The surface this antibody covers centers on a short helix, where an exposed isoleucine sits among polar side chains, and spreads onto neighboring loops and strands dotted with positive charge. It belongs to a bacterial cold shock protein of the CspA family. All structures and binding effects described here come from computation, not measurement.

The target: MVKGSVKNWNADRGYGFIISDEGDDIFVNANDLHISLQKRGLREGDRVKFDIKTDMKGDRAVNVRLDV

The starting antibody Fv: VH: QVQLQQSGPGLVKPSQTLSLTCAISGDSINTIGALWNWIRQSPSRGLEWLGRINYNGEWSNDYALSVKSRITINPDTSKNQFSLQLNSVTPEDTAVYYCARIGFDDDVLYSIWGQGTLVTVSS VL: DIQMTQSPSSLSASVGDRVTITCRASQTIDDDLAWYQQKPGKAPKLLIYAADKLQSGVPSRFSGSGSGTDFTLTISSLQPEDFATYYCQQYENLFTFGQGTKVEIK

The two are predicted to dock like this:
């Protein structure tokens, strides 16, 4: 479980970026949000926790939810 | 009020495709945050989640590993419906099939189910 | 794949009894747990979500507790309308249901 802050979120296109607490810039897609955020989406500055999935194009945040 | 109405045949022969439809009223299938699910229930396996679709600018799906090779769930936005297709059925696919709208709105979980359809797979 | 194991599979109880049903996840699911009630011929009805949050319109005799892997549904004083089958469901990653617990009249 990794923690970070939402850098930006494009609600119209359903994607954005998270800056992890370790400083990594990590892509997130709306379909990879936890069920609790599917309607809400993300907002710039949200504190989040998530898992990382790695594919050929790099790391992606998955199961992303608020870190409250 | 959101309501889900199921339709489709109750008898399917082995090796054929099981097809069901879920009609949505009181909500749009394109509603952001709504997950449109198929779940089945049999005496031997209890409740078994099969898969879901959702819309967030484009359609996405998730399928249970147990059926992933045989299942398709499709939206029909013009009819405000979604469907289940399960290929190559066997008697082990005999169950009551439910469609369900499941999702969060403002930190509250909503779970709304259709009436259920018994599908028997038999020669 | 997250497995959900309920205990017991069935129980017999009298009106007024305190009933406890447990659900165990194969890995941590934080508080991403729902409890459902199902009566014969009906679809499941949501009782509790987030492990301990009572759905609107559900009687206060129903309560949930737990986090991580071990969860409990409690009915403080069983009523005639509570004889049903109860299911837990995780939603931490996709959905998985427990096998159910049938509560029967003694």
């Amino acid at each position: 479980m990794v923690k970070g802050s939402v850098k930006n979120w494009n609600a119209d296109r359903g994607y954005g970026f998270i800056i992890s607490d370790e400083g990594d810039d990590i892509f997130v897609n709306a379909n990879d949000l936890h069920i609790s955020l599917q309607k809400r989406g993300l907002r710039e500055g949200d504190r989040v926790k998530f898992d990382i999935k790695t594919d050929m194009k790099g790391d992606r945040a998955v199961n992303v939810r608020l870190d409250v | 009020q959101v309501q889900l109405q199921q339709s489709g045949p109750g008898l399917v022969k082995p090796s054929q495709t099981l097809s069901l439809t879920c009609a949505i009223s009181g909500d749009s299938i394109n509603t952001i945050g709504a997950l449109w699910n198929w779940i089945r229930q049999s005496p031997s396996r209890g409740l078994e989640w099969l898969g879901r679709i959702n819309y967030n600018g484009e359609w996405s799906n998730d399928y249970a590993l147990s059926v992933k090779s045989r299942i398709t769930i499709n939206p029909d936005t013009s009819k405000n419906q979604f469907s289940l297709q399960l290929n190559s059925v066997t008697p082990e696919d005999t169950a009551v099939y439910y469609c369900a709208r499941i999702g969060f709105d403002d930190d509250v979980l909503y779970s709304i189910w259709g009436q259920g359809t018994l599908v028997t797979v038999s020669s | 794949d997250i497995q959900m194991t309920q205990s017991p599979s069935s129980l017999s109880a009298s009106v007024g009894d305190r009933v406890t049903i447990t659900c165990r996840a194969s890995q941590t699911i934080d508080d991403d747990l729902a409890w459902y009630q199902q009566k014969p011929g009906k679809a499941p009805k949501l009782l509790i979500y987030a492990a301990d949050k009572l759905q609107s319109g559900v009687p206060s005799r129903f309560s949930g507790s737990g986090s991580g892997t071990d969860f409990t549904l409690t009915i403080s004083s069983l009523q005639p309308e509570d004889f049903a089958t109860y299911y837990c469901q995780q939603y931490e990653n996709l959905f998985t249901f427990g096998q159910g617990t049938k509560v029967e009249i003694k």

Numbering is sequential along each chain, and binder residues carry a VH or VL label. At the outset, VH L35, VH F104, VL Y91 and VL F95 surround target I35, while acidic side chains pair with target K39 and R65. Each step mutates the template, meaning the best design so far.

## Step 1: VH L35F/N54S

VH L35 rests against target I35, and VH N54 hydrogen-bonds to target N31. Is L35F/N54S an upgrade? No, it is a predicted downgrade, and the template stays.

The phenylalanine reaches target Q38 as well as I35, but the serine makes no lasting contact. Losing the hydrogen bond may outweigh the added packing, though either mutation could be responsible.

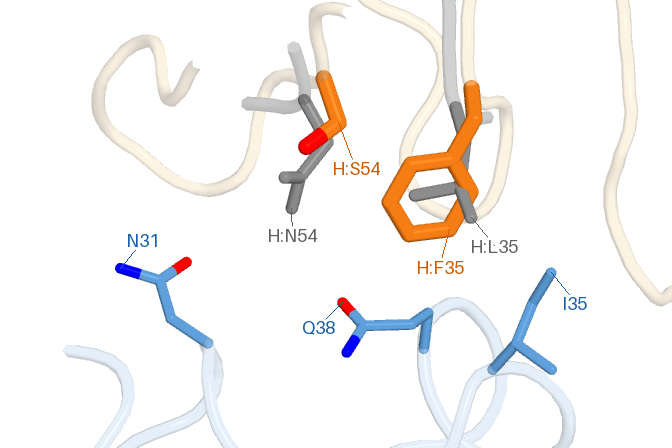
VH L35F/N54S near target N31, I35 and Q38, with old side chains gray, new ones orange and target residues blue. The close-ups each come from a single predicted structure, whose polar contacts are dashed; the text counts only contacts that most of the models share.

## Step 2: VH L35D/VL E92D

VH L35 touches target I35, while VL E92 hydrogen-bonds to target N63 and pairs with R65. With aspartate at both positions, is binding tighter, looser or the same? Looser, by prediction.

VH D35 only grazes the helix. VL D92 keeps the salt bridge and backbone hydrogen bond but loses the side-chain bond to target N63. Both the shorter reach and a charge beside hydrophobic target I35 are plausible costs.

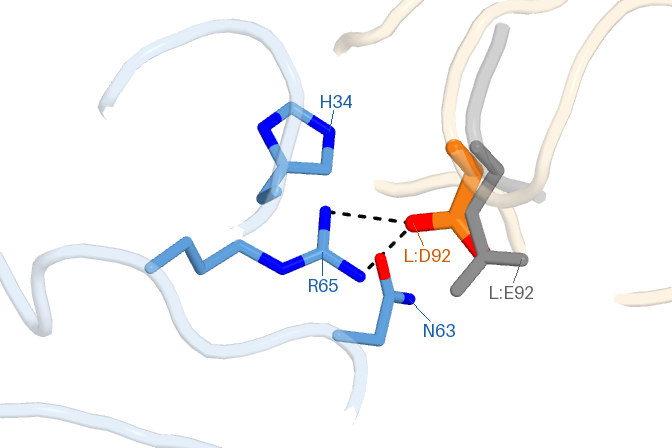
VL E92D with target H34, N63 and R65.

## Step 3: VH G33E

VH G33 lies just within reach of target Q38 and K39. True or false: G33E would favor binding? False; it is predicted to disfavor binding strongly.

A glutamate near a lysine sounds attractive, but the complex can no longer be modelled with confidence. The site may lack room for a side chain, or the loop may need glycine's backbone freedom.

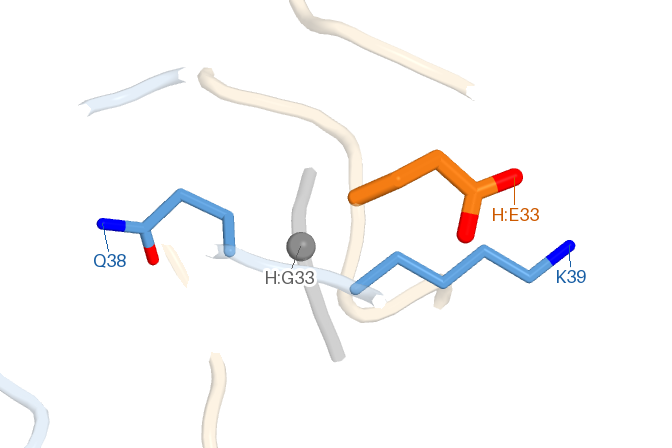
VH G33E with target Q38 and K39.

## Step 4: VH G57V

VH G57, in CDR-H2, has no consistent contact with the target. Does G57V make the association less stable? No, the modelled association becomes more stable, and this variant becomes the template.

The valine leans against target R13, although VH S60 loses its hydrogen bond to target N31. Arginine has a hydrocarbon stem beneath its charged tip, so added nonpolar packing probably explains the gain.

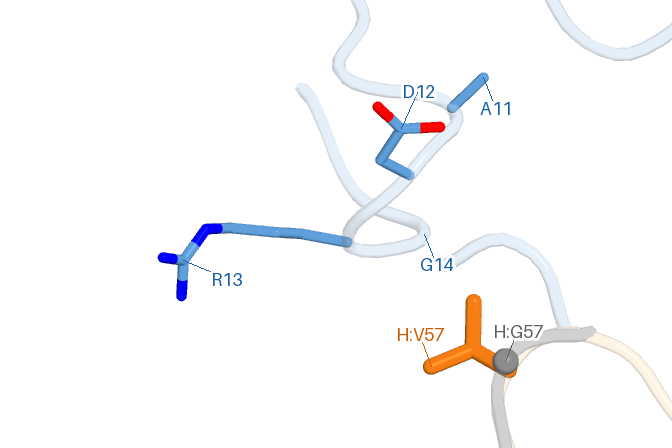
VH G57V with target A11, D12, R13 and G14.

## Step 5: VH N54F

VH N54 still hydrogen-bonds to target N31. Does the N54F variant bind more tightly than the template? Yes, it is predicted to, and the mutation is carried forward.

The ring lies against target N31 and Q38, and VH S60 regains its bond to N31. A broad aromatic face seems to suit these amides while a neighbor handles the hydrogen bonding.

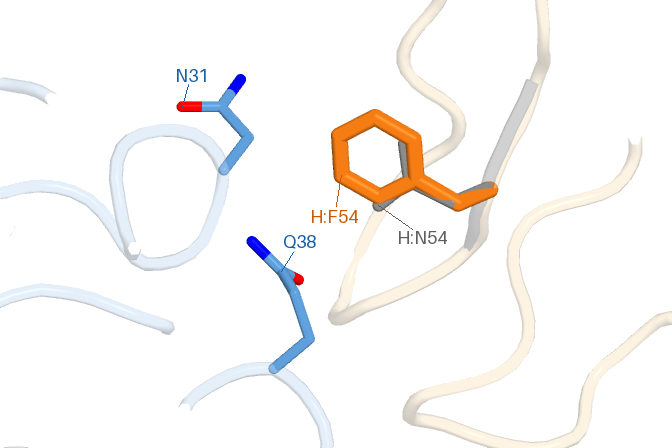
VH N54F with target N31 and Q38.

## Step 6: VH G103L

VH G103, in CDR-H3, brushes target I35. Does G103L leave the target bound more firmly? No, about as firmly in the prediction, so glycine stays.

The leucine merely skims target K39. Extra hydrophobic bulk apparently earns little without a surface to settle on.

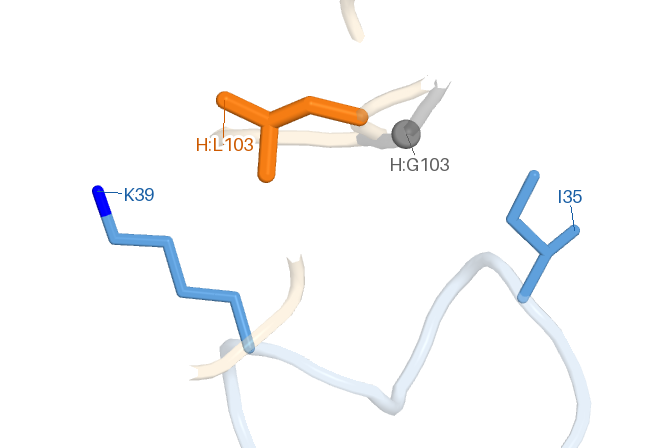
VH G103L with target I35 and K39.

## Step 7: VH F54L/L109M

VH F54 covers target N31 and Q38, and VH L109 lightly touches target I35. Is F54L/L109M an upgrade? No, a computed downgrade.

VH L54 hardly reaches the ring's former partners, and VH M109 holds no steady contact. This fits a need for the ring's larger surface, though the methionine may share the blame.

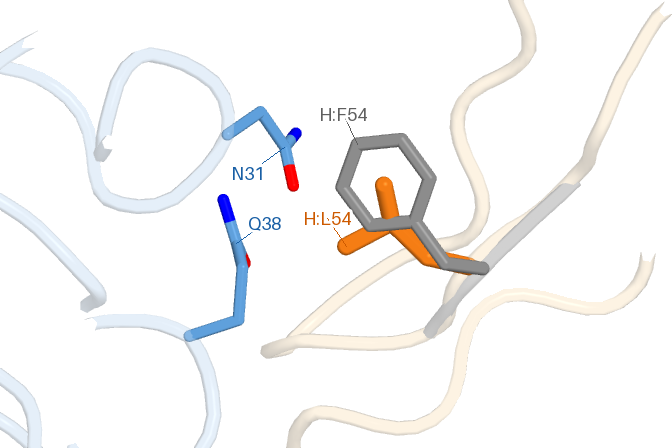
VH F54L with target N31 and Q38.

## Step 8: VH F54Y/VL N93Y

Tyrosines replace VH F54, which lies on target N31 and Q38, and VL N93, which grazes target N63. Tighter, looser or the same? The predicted verdict is looser.

VH Y54 keeps the packing and adds a hydrogen bond to the backbone of target N31, while VL Y93 remains peripheral. These contacts don't explain the loss, and neither mutation is tested alone.

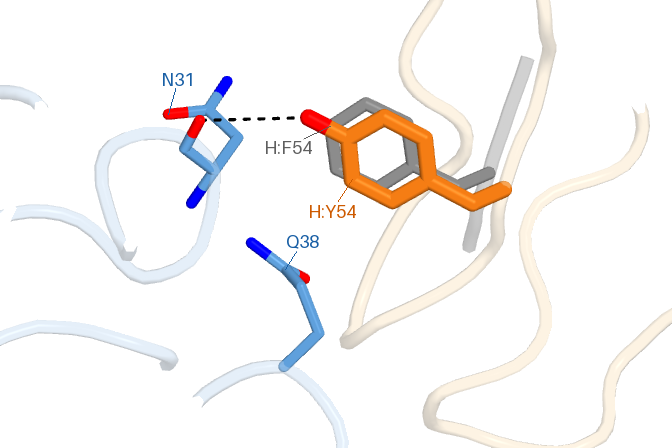
VH F54Y with target N31 and Q38.

## Step 9: VH N30T

VH N30, in CDR-H1, has no regular partner on the target. True or false: N30T would favor binding? False; predicted binding is essentially unaffected, and the template stays.

The threonine finds no partner either. Elsewhere, a close approach between like charges, VL E92 and target D51, disappears without evident benefit.

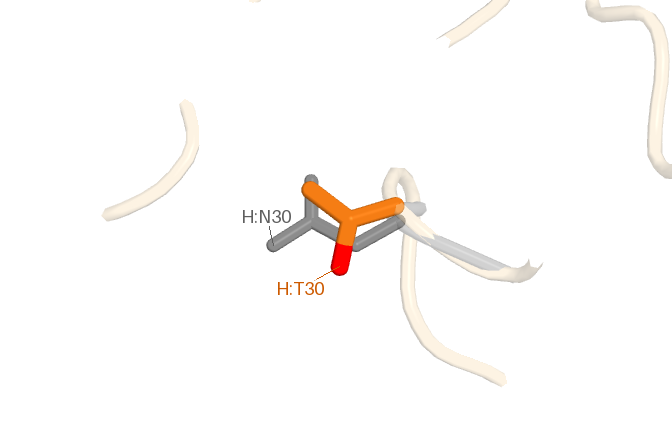
VH N30T, with no target residue near enough to draw.

## Step 10: VH G33V

VH G33 makes only glancing contact with target Q38 and K39. Does G33V make the association less stable? Yes, much less stable in the model.

The valine presses on target K39, but VH F54 loses its packing against target Q38. The branched side chain may be nudging the surrounding interface out of position.

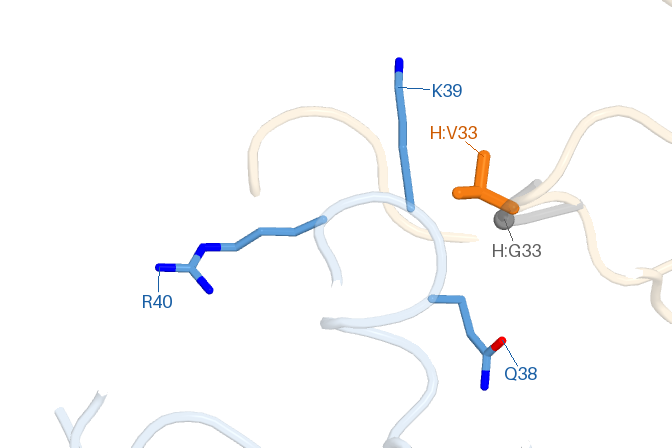
VH G33V with target Q38, K39 and R40.

## Step 11: VH F104V

VH F104 sits on target I35 and S36 in the helix. Does the F104V variant bind more tightly? No, computed binding is essentially unchanged, so phenylalanine stays.

Valine touches the same two residues, which suggests that a small hydrophobic group is enough. VL Y91 loses a backbone hydrogen bond to target H34 and its packing on I35, perhaps offset as VL E92 parts from target D51.

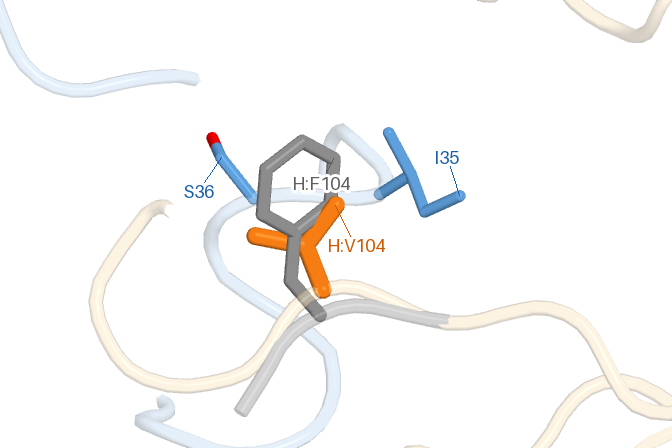
VH F104V with target I35 and S36.

## Step 12: VH L35N/I102W

VH L35 packs against target I35, which VH I102 only brushes. Does L35N/I102W leave the target bound more firmly? Yes, more firmly by prediction, and both mutations join the template.

The asparagine keeps the contact with target I35 and adds a hydrogen bond to Q38, while the tryptophan remains at the margin. VL E92 gains a backbone bond to target H34, though packing is lost between VH F54 and target Q38 and between VL Y91 and target I35. The new hydrogen bonds may drive the gain, but this step cannot divide the credit between the mutations.

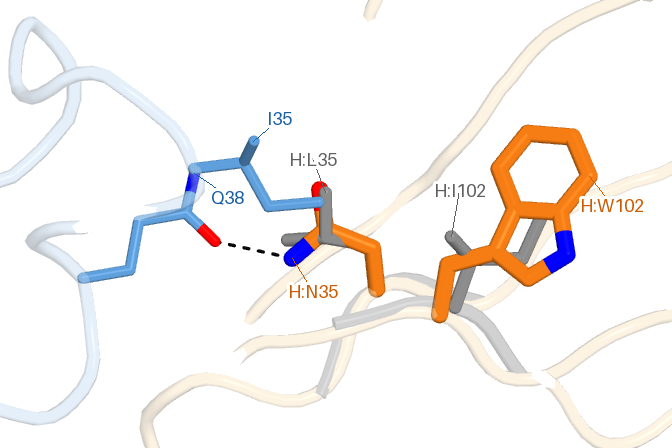
VH L35N/I102W with target I35 and Q38.

## Step 13: VH N35L

VH N35 now touches target I35 and hydrogen-bonds to Q38. Is N35L, with VH W102 left in place, an upgrade? No, it is a large predicted downgrade.

Leucine still meets target I35 but cannot bond to Q38. VL E92 also loses its bond to target H34 and its salt bridge to R65. New contacts, including VH W102 on target I35 and VL D31 with target R65, fail to compensate. Asparagine therefore matters alongside the tryptophan, probably because its amide pairs with the target's glutamine.

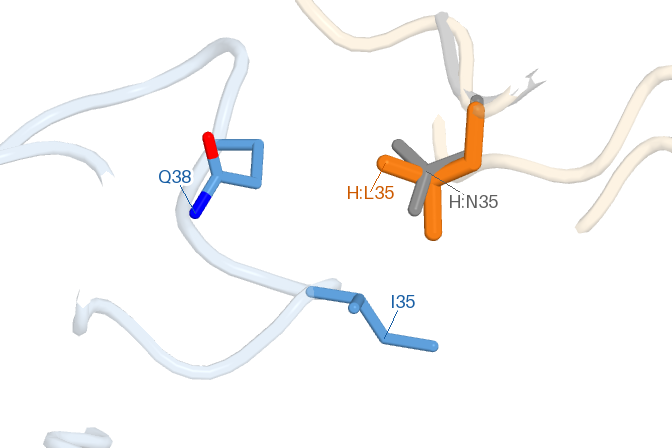
VH N35L with target I35 and Q38.

## Step 14: VH G33A

G33A adds just a methyl group where VH G33 skirts target Q38 and K39. Tighter, looser or the same? Far looser, the prediction says.

Alanine packs against both residues, so the contacts alone don't account for it. With glutamate and valine also faring badly, the likely requirement is glycine's tiny size or its unusual backbone angles.

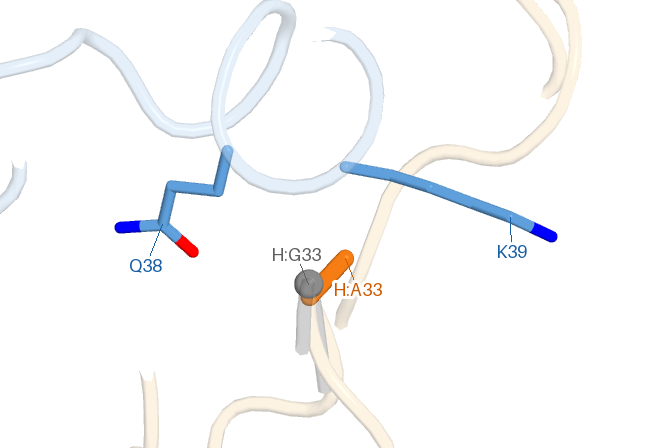
VH G33A with target Q38 and K39.

## Step 15: VH F104I

The ring of VH F104 covers target I35 and S36. True or false: F104I would favor binding? False; binding is expected to stay about the same, and the mutation is not kept.

Isoleucine preserves both contacts, although VL Y91 stops packing against target H34. As with valine, hydrophobic character seems to matter more than exact shape.

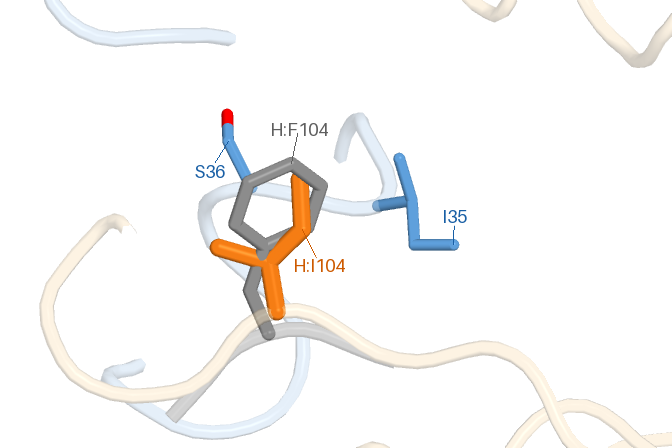
VH F104I with target I35 and S36.

## Step 16: VL D30Y

In the template, VL D30 forms salt bridges with target K49 and R65. Does D30Y make the association less stable? No, modelled stability is about the same, and aspartate stays.

The tyrosine lies against target M1 and R65. Exposed salt bridges compete with water and are often worth little, so the new packing may be an even trade.

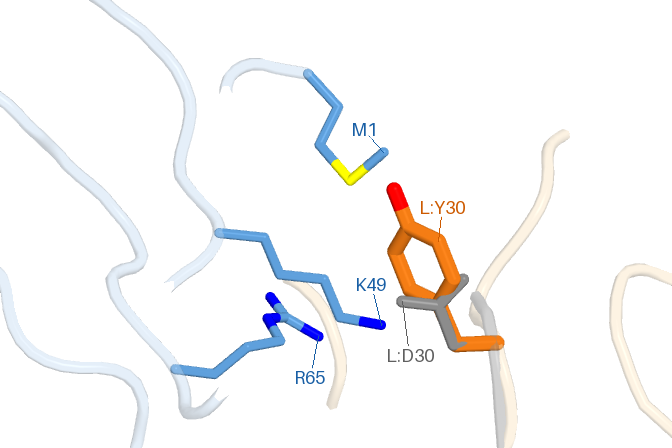
VL D30Y with target M1, K49 and R65.

## What this target wants

The best design comes from step 12 and carries VH L35N/N54F/G57V/I102W. It is predicted to bind far better than the starting antibody, with a confidently modelled interface.

Its sequence: VH: QVQLQQSGPGLVKPSQTLSLTCAISGDSINTIGANWNWIRQSPSRGLEWLGRIFYNVEWSNDYALSVKSRITINPDTSKNQFSLQLNSVTPEDTAVYYCARWGFDDDVLYSIWGQGTLVTVSS VL: DIQMTQSPSSLSASVGDRVTITCRASQTIDDDLAWYQQKPGKAPKLLIYAADKLQSGVPSRFSGSGSGTDFTLTISSLQPEDFATYYCQQYENLFTFGQGTKVEIK

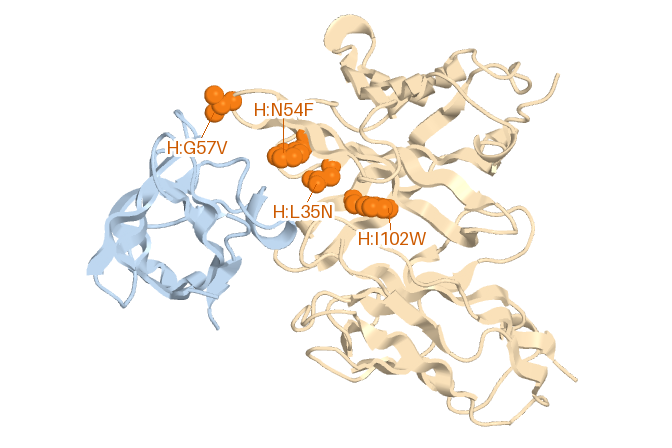
The final complex, with the target pale blue, the binder pale orange and the side chains that differ from the start as orange spheres.

Around the target's helix, the predictions favor a mix of packing and hydrogen bonding. At VH 35 they favor asparagine, which touches target I35 and bonds to Q38, at least in company with VH W102. VL F95 and a hydrophobic residue at VH 104 also cover target I35, with phenylalanine, valine and isoleucine about equal at the latter position.

In CDR-H2, they favor phenylalanine at VH 54 against target N31, with VH S60 supplying the hydrogen bond. Valine is preferred to glycine at VH 57, although its contact with target R13 is not a clear feature of the final interface.

Acidic residues meet the target's positive charges: VH D105 pairs with K39, and VL D30, D32 and E92 gather around R65, though tyrosine serves equally well at VL 30. VL D32, Y91 and E92 also hold target H34.

Above all, the predictions argue against replacing VH G33, where even alanine is very costly, and against restoring leucine at VH 35 beside VH W102. Phenylalanine or aspartate at VH 35, serine, leucine or tyrosine at VH 54, and aspartate at VL 92 also look unpromising, though each is seen only together with another mutation.